Client: Which surface does this nanobody cover on its target, a bacterial pyridoxamine 5'-phosphate oxidase N-terminal domain-containing protein?

Target: MNQLISKIIQHEGAATIVTYSGGEPHLTATWNSYIELDKTGQLLIPAGGYHKTESNINSGSKLIMLIASKEVAGKQGMGTGLRLTGSAVFVAEGNVFNKTKNRFNWARAVLVFTVEKIEQLI

Starting nanobody: QVQLQESGGGLVQAGGSLRLSCAASGTISSIKTAGWYRQAPGKERELVAGINIIDFTYYADSVKGRFTISRDNAKNTVYLQMNSLKPEDTAVYYCAVTSTAGPLTESSFKYWGQGTQVTVSS

Modelled complex:
Amino acid sequence: MNQLISKIIQHEGAATIVTYSGGEPHLTATWNSYIELDKTGQLLIPAGGYHKTESNINSGSKLIMLIASKEVAGKQGMGTGLRLTGSAVFVAEGNVFNKTKNRFNWARAVLVFTVEKIEQLI
Amino acid sequence: QVQLQESGGGLVQAGGSLRLSCAASGTISSIKTAGWYRQAPGKERELVAGINIIDFTYYADSVKGRFTISRDNAKNTVYLQMNSLKPEDTAVYYCAVTSTAGPLTESSFKYWGQGTQVTVSS
Repeated sequence: MNQLISKIIQHEGAATIVTYSGGEPHLTATWNSYIELDKTGQLLIPAGGYHKTESNINSGSKLIMLIASKEVAGKQGMGTGLRLTGSAVFVAEGNVFNKTKNRFNWARAVLVFTVEKIEQLI
Repeated sequence: QVQLQESGGGLVQAGGSLRLSCAASGTISSIKTAGWYRQAPGKERELVAGINIIDFTYYADSVKGRFTISRDNAKNTVYLQMNSLKPEDTAVYYCAVTSTAGPLTESSFKYWGQGTQVTVSS
């Protein structure tokens, strides 16, 4: 399963990020090319804005991410997508942040996403 | 209270194989994140293999291709298959587990085994 995440994010595409305030969803996005799967098994996403997303997470929201690519074979032909659900934190200091800041000088933080559930949609 | 029972260690000649087992019992719902650490005399303890809730696996460079971590959720047991063993693999091996999702880092593991000695003779 982590092999499929790696395959998808090697192809450019938009990735959707969803958090909740109560029952109210907040949608934002990143690019597949911005997502890094690190060696501890976490997904790292540079954060420039994402202030509402961060507020929702700090209030206890889970994070849902959809990643997809038409360039990766799915269950029924070319094209696949994953729904990833888990918890996240924003990190604005330390080695992980400094590494992210070097790649993305506009980043104020890195969104560190710990995936708890993975669903292949197609 | 959670107890970890490690088994499968011992003395083996170089080139040989061992399979370590770590069975969890007590008040643990299921193993979500697991790792095998080792510590040789005079050296720092290191993570040699880890597996998380979505079956992401990590292997230290020194053991890649030779060691395989696996998990049996029905038995609440984690395994480390160690092939093509070398004298430098000699160490005390520790099982580390937790019942939550998380990164493959020492701080993520709530429960630690007592360790099992692996000795690889030349």

Consultant: It covers the target's strand and loop residues L37 to Q42, the strand from T114 to I118, and part of the N-terminal helix. All structures and binding outcomes here are predictions, with no measurements behind them. Numbering is sequential along each chain, and the template is the best design so far.

Client: Before I order I53F/T105L, is it expected to hurt binding?

Consultant: Yes, predicted binding suffers badly. In the template, CDR2's I53 rests against target E116, and CDR3's T105 against target T40. The mutant has no reliable pose, so contacts cannot show which mutation is responsible.

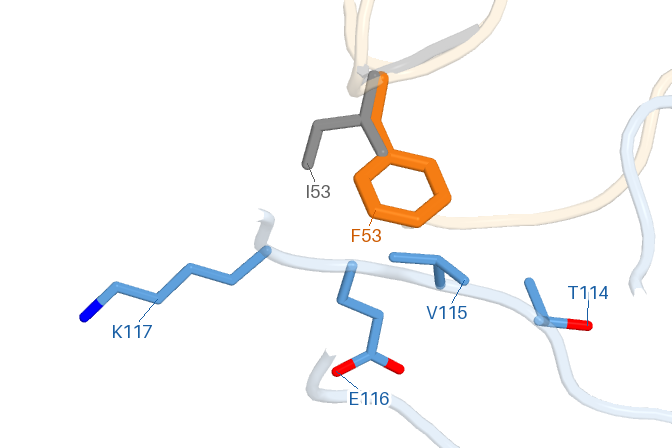
I53F overlaid on the template's pose near target T114 to K117, with the old side chain gray, the new one orange and target residues blue. The close-ups each come from a single predicted structure, whose polar contacts are dashed; only those that persist from model to model count as bonds in the text.

Client: Does I54K/Y58F retain less predicted affinity than the template?

Consultant: Yes, far less. The binder's I54 nestles against target V115 and I118, and its Y58 against target K39, but the mutant cannot be placed confidently. A charge on that hydrophobic patch is plausibly costly, though Y58F may contribute.

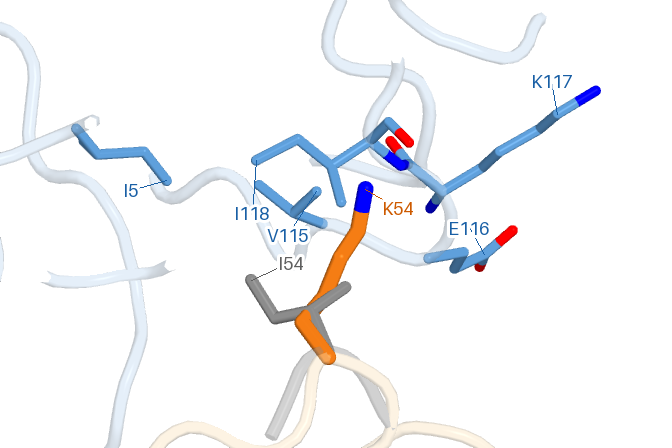
I54K overlaid on the template's pose near target I5, V115 and I118.

Client: Would you call F56S a stronger or weaker binder?

Consultant: Much weaker, as modelled. The binder's F56 spans target N2, L37, K39, T40 and G41, and with serine no convincing pose emerges. So small a side chain probably cannot replace the ring's broad packing.

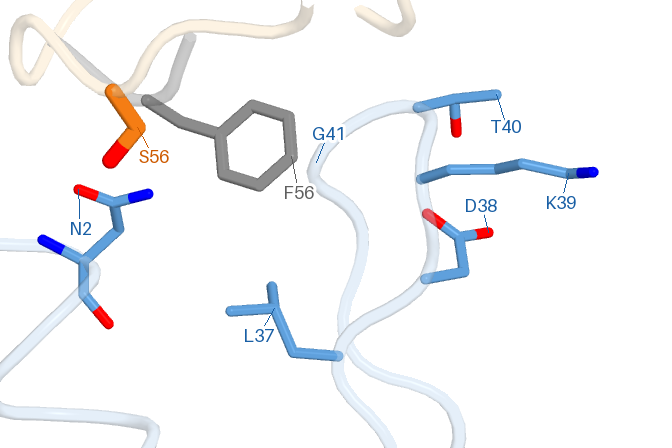
F56S overlaid on the template's pose near target N2 and L37 to G41.

Client: Briefly: P103R and binding?

Consultant: It is predicted to impair it severely. The binder's P103 lies against target Q42, while the mutant's placement is uncertain. Proline may hold CDR3 in a shape that a long, flexible arginine does not support.

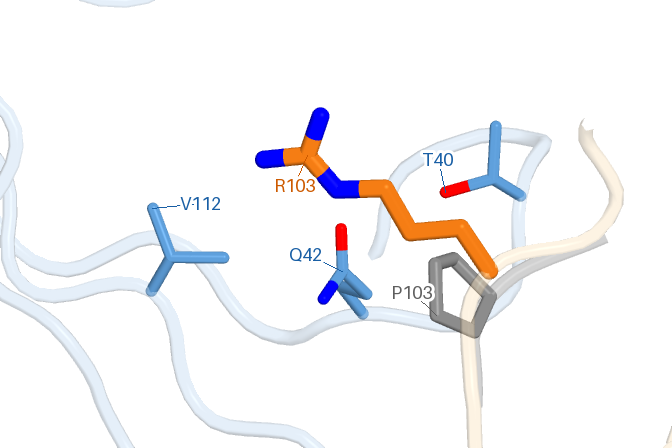
P103R overlaid on the template's pose near target T40, Q42 and V112.

Client: Does T33I/T98S hurt binding?

Consultant: No, it is predicted to help, and this mutant becomes the template. Neither binder position, 33 in CDR1 or 98 in CDR3, touches the target consistently before or after, and Y58 loses its packing with target K39. The contacts don't explain the gain.

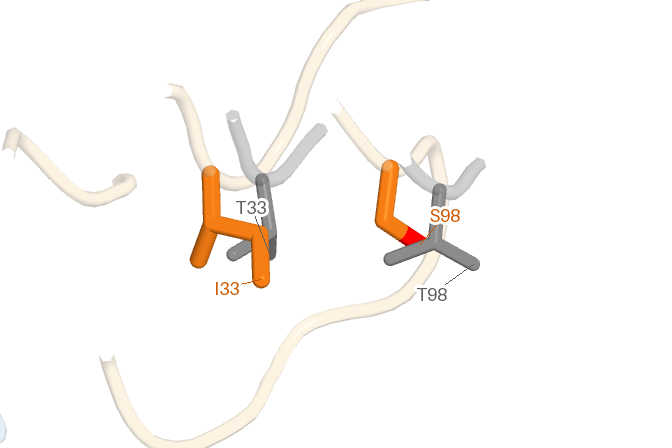
T33I/T98S, with no target residue close enough to draw.

Client: Does I54L/D55K hold less affinity than this template?

Consultant: Yes, far less is predicted. The binder's I54 fits against target V115 and I118, while D55 only grazes target N2. The mutant has no dependable pose, and either leucine's different branching or the charge reversal could be responsible.

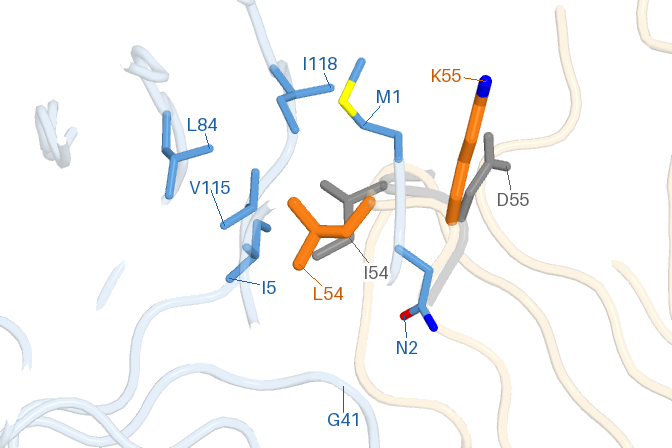
I54L/D55K near target M1, N2, I5, V115 and I118.

Client: Stronger or weaker with D55L/F56N?

Consultant: Much weaker in the prediction, with no trustworthy pose. It replaces both D55, lightly touching target N2, and the ring covering the target's loop. Losing that ring could suffice, as F56S suggests, but D55L may add to it.

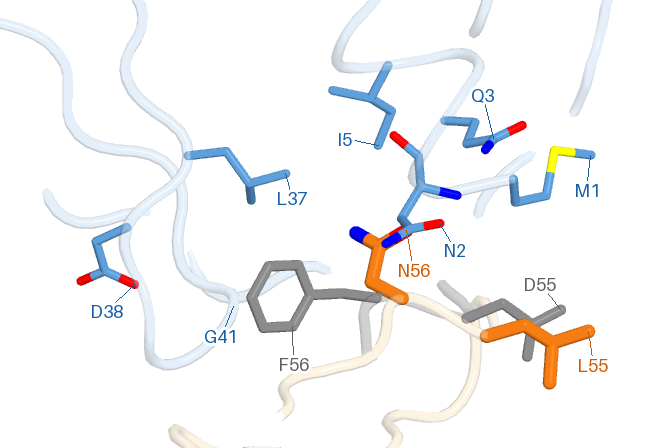
D55L/F56N overlaid on the template's pose near target N2, L37 and G41.

Client: What does F56Y/L104N do to binding?

Consultant: It sharply impairs predicted binding and leaves the pose unresolved. In the template, F56 covers the target's loop, while L104 packs against target T40 and shares a backbone-to-backbone hydrogen bond with it. Both mutations add polarity where nonpolar packing may be preferred.

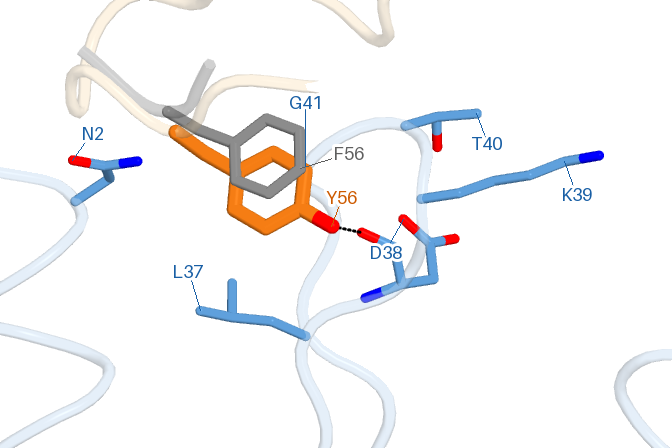
F56Y near target N2 and L37 to G41.

Client: Before D55W/P103V goes on the order sheet, does it hurt binding?

Consultant: Yes, computed binding suffers greatly. The template's D55 brushes target N2 and its P103 meets target Q42, whereas the mutant finds no clear pose. This fits a need for proline, although tryptophan's bulk could also matter.

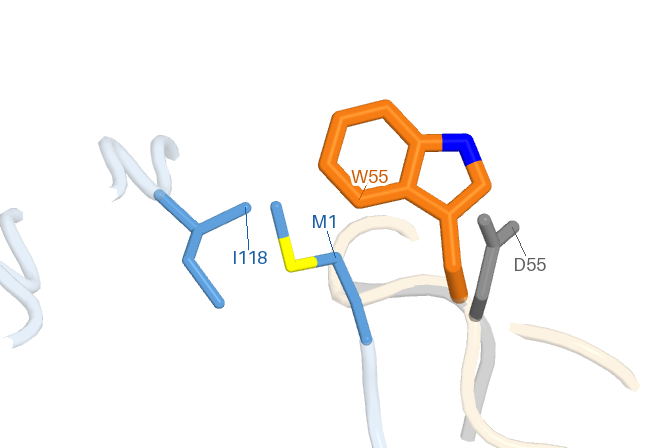
D55W overlaid on the template's pose near target M1 and I118.

Client: Does T100E/T105L retain less affinity?

Consultant: No, it is predicted to hold more, and both mutations carry forward. Binder position 100 makes no lasting contact either way. T105 only skims target T40 in the outgoing template, whereas L105 packs against it, perhaps through its longer nonpolar reach. Neither mutation can take sole credit.

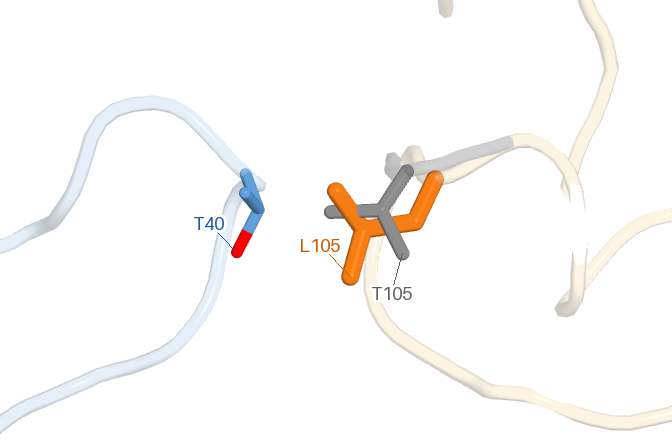
T105L beside target T40.

Client: Would D55Y make a stronger or weaker binder?

Consultant: Weaker, by prediction. The binder's D55 grazes target M1 and N2, and tyrosine adds only a faint touch on target Q3. The ring gains no firm packing, but these contacts don't explain the loss.

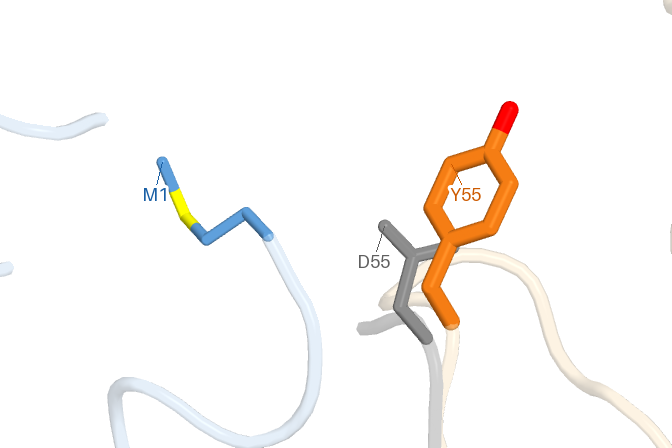
D55Y beside target M1.

Client: Briefly: I53Q and binding?

Consultant: It improves predicted binding and joins the template. Isoleucine leans on target E116, while glutamine hydrogen-bonds to the backbone of target V115. An amide probably suits the exposed backbone of a strand. Elsewhere, the binder's I54 gains packing with target E116 and loses it with I5, its Y58 regains target K39, and its N52 loses a hydrogen bond to the backbone of target G41.

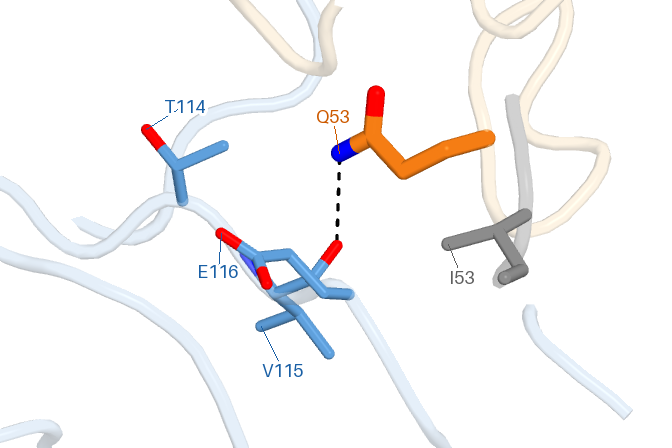
I53Q beside target T114, V115 and E116.

Client: Does Q53F/I54L hurt binding?

Consultant: Yes, modelled binding drops steeply, with no credible pose. Phenylalanine cannot make Q53's hydrogen bond to target V115. Leucine may also fit poorly where I54 packs against target V115, E116 and I118 and bonds through its backbone to target N2.

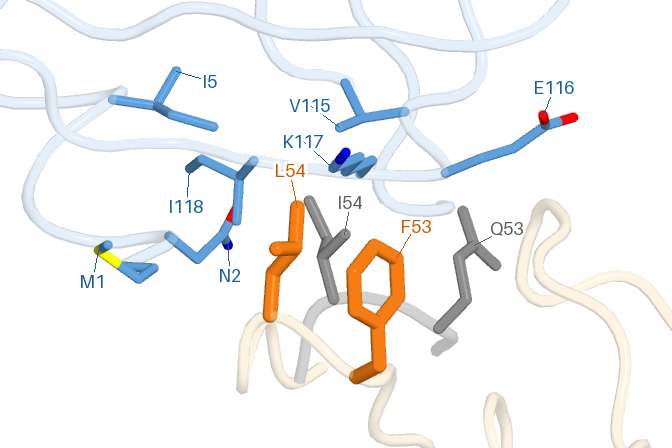
Q53F/I54L near target N2, I5 and V115 to I118.

Client: Does I54K alone retain less affinity?

Consultant: Yes, much less is expected, and the pose is uncertain. This isolates position 54: lysine probably puts a charge where isoleucine covers the nonpolar side chains of target V115 and I118.

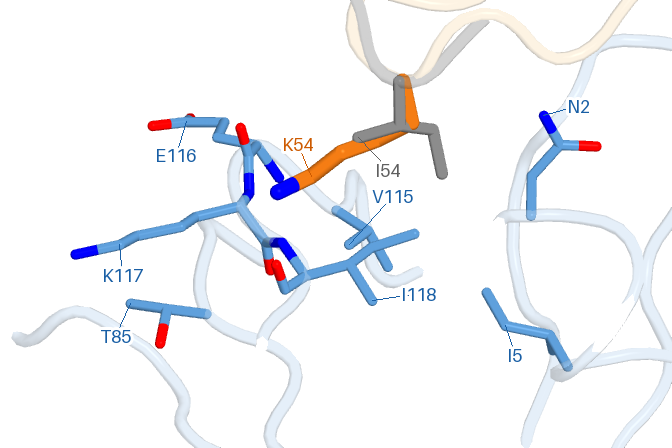
I54K overlaid on the template's pose near target N2, I5, V115 and I118.

Client: Would you call Y58A/G102S stronger or weaker?

Consultant: Weaker, as predicted. The binder's Y58 lies against target K39, which alanine hardly reaches. Its G102 brushes target Q42 and T114, and serine only T114. Lost ring packing is a plausible cause, though the two effects aren't separated.

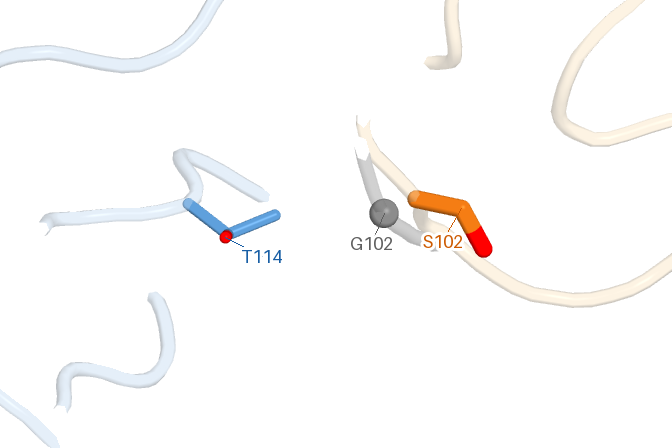
G102S beside target T114.

Client: And L105I's effect on binding?

Consultant: Essentially none is predicted, so the template keeps leucine. Both side chains pack against target T40, suggesting that this spot accepts either branching pattern.

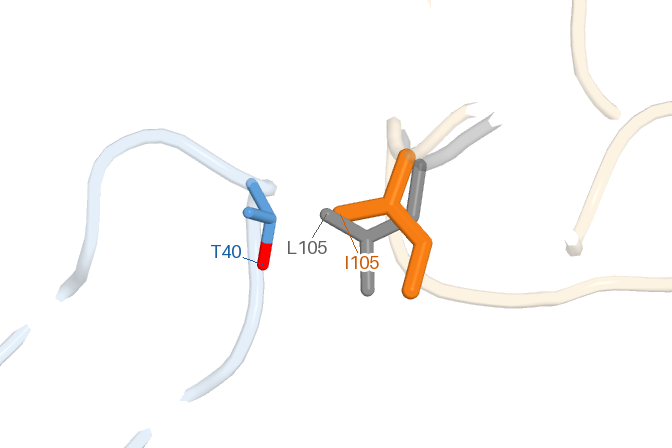
L105I beside target T40.

Client: Which design is best overall?

Consultant: The one carrying T33I/I53Q/T98S/T100E/T105L. It is predicted to bind far better than the start, with a confidently modelled interface.

Its sequence: QVQLQESGGGLVQAGGSLRLSCAASGTISSIKIAGWYRQAPGKERELVAGINQIDFTYYADSVKGRFTISRDNAKNTVYLQMNSLKPEDTAVYYCAVSSEAGPLLESSFKYWGQGTQVTVSS

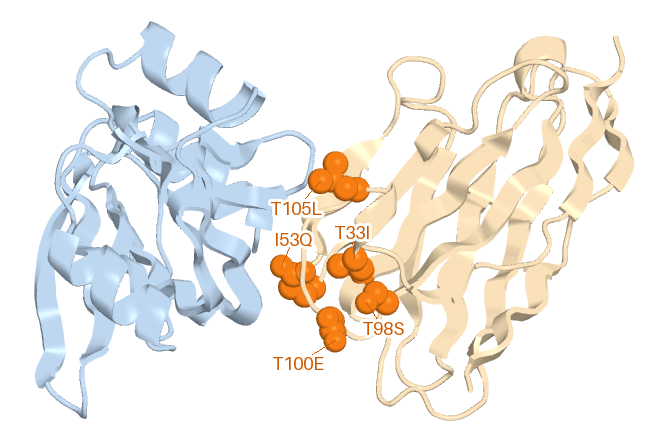
The final complex, with the target pale blue, the binder pale orange and side chains that differ from the start as orange spheres.

Client: So what does this target want from a binder?

Consultant: The predictions favor two hydrophobic anchors in CDR2: I54 against target V115 and I118, and F56 across target L37, K39, T40 and G41. Beside them, they favor glutamine at 53 for hydrogen bonding to the target's strand, and possibly an aromatic ring at 58 against target K39.

In CDR3, they favor proline at 103 against target Q42, with L104 and either leucine or isoleucine at 105 around target T40. The binder's A101 also meets target E116, but no mutant probes it. T33I/T98S is favored as a pair, and T100E only in company with T105L.

They argue against lysine at 54, serine at 56, arginine at 103 and tyrosine at 55, where the final design's aspartate bonds through its backbone to target N2. Phenylalanine at 53, leucine at 54, tyrosine or asparagine at 56, and asparagine at 104 also look risky, though each appears only alongside another mutation.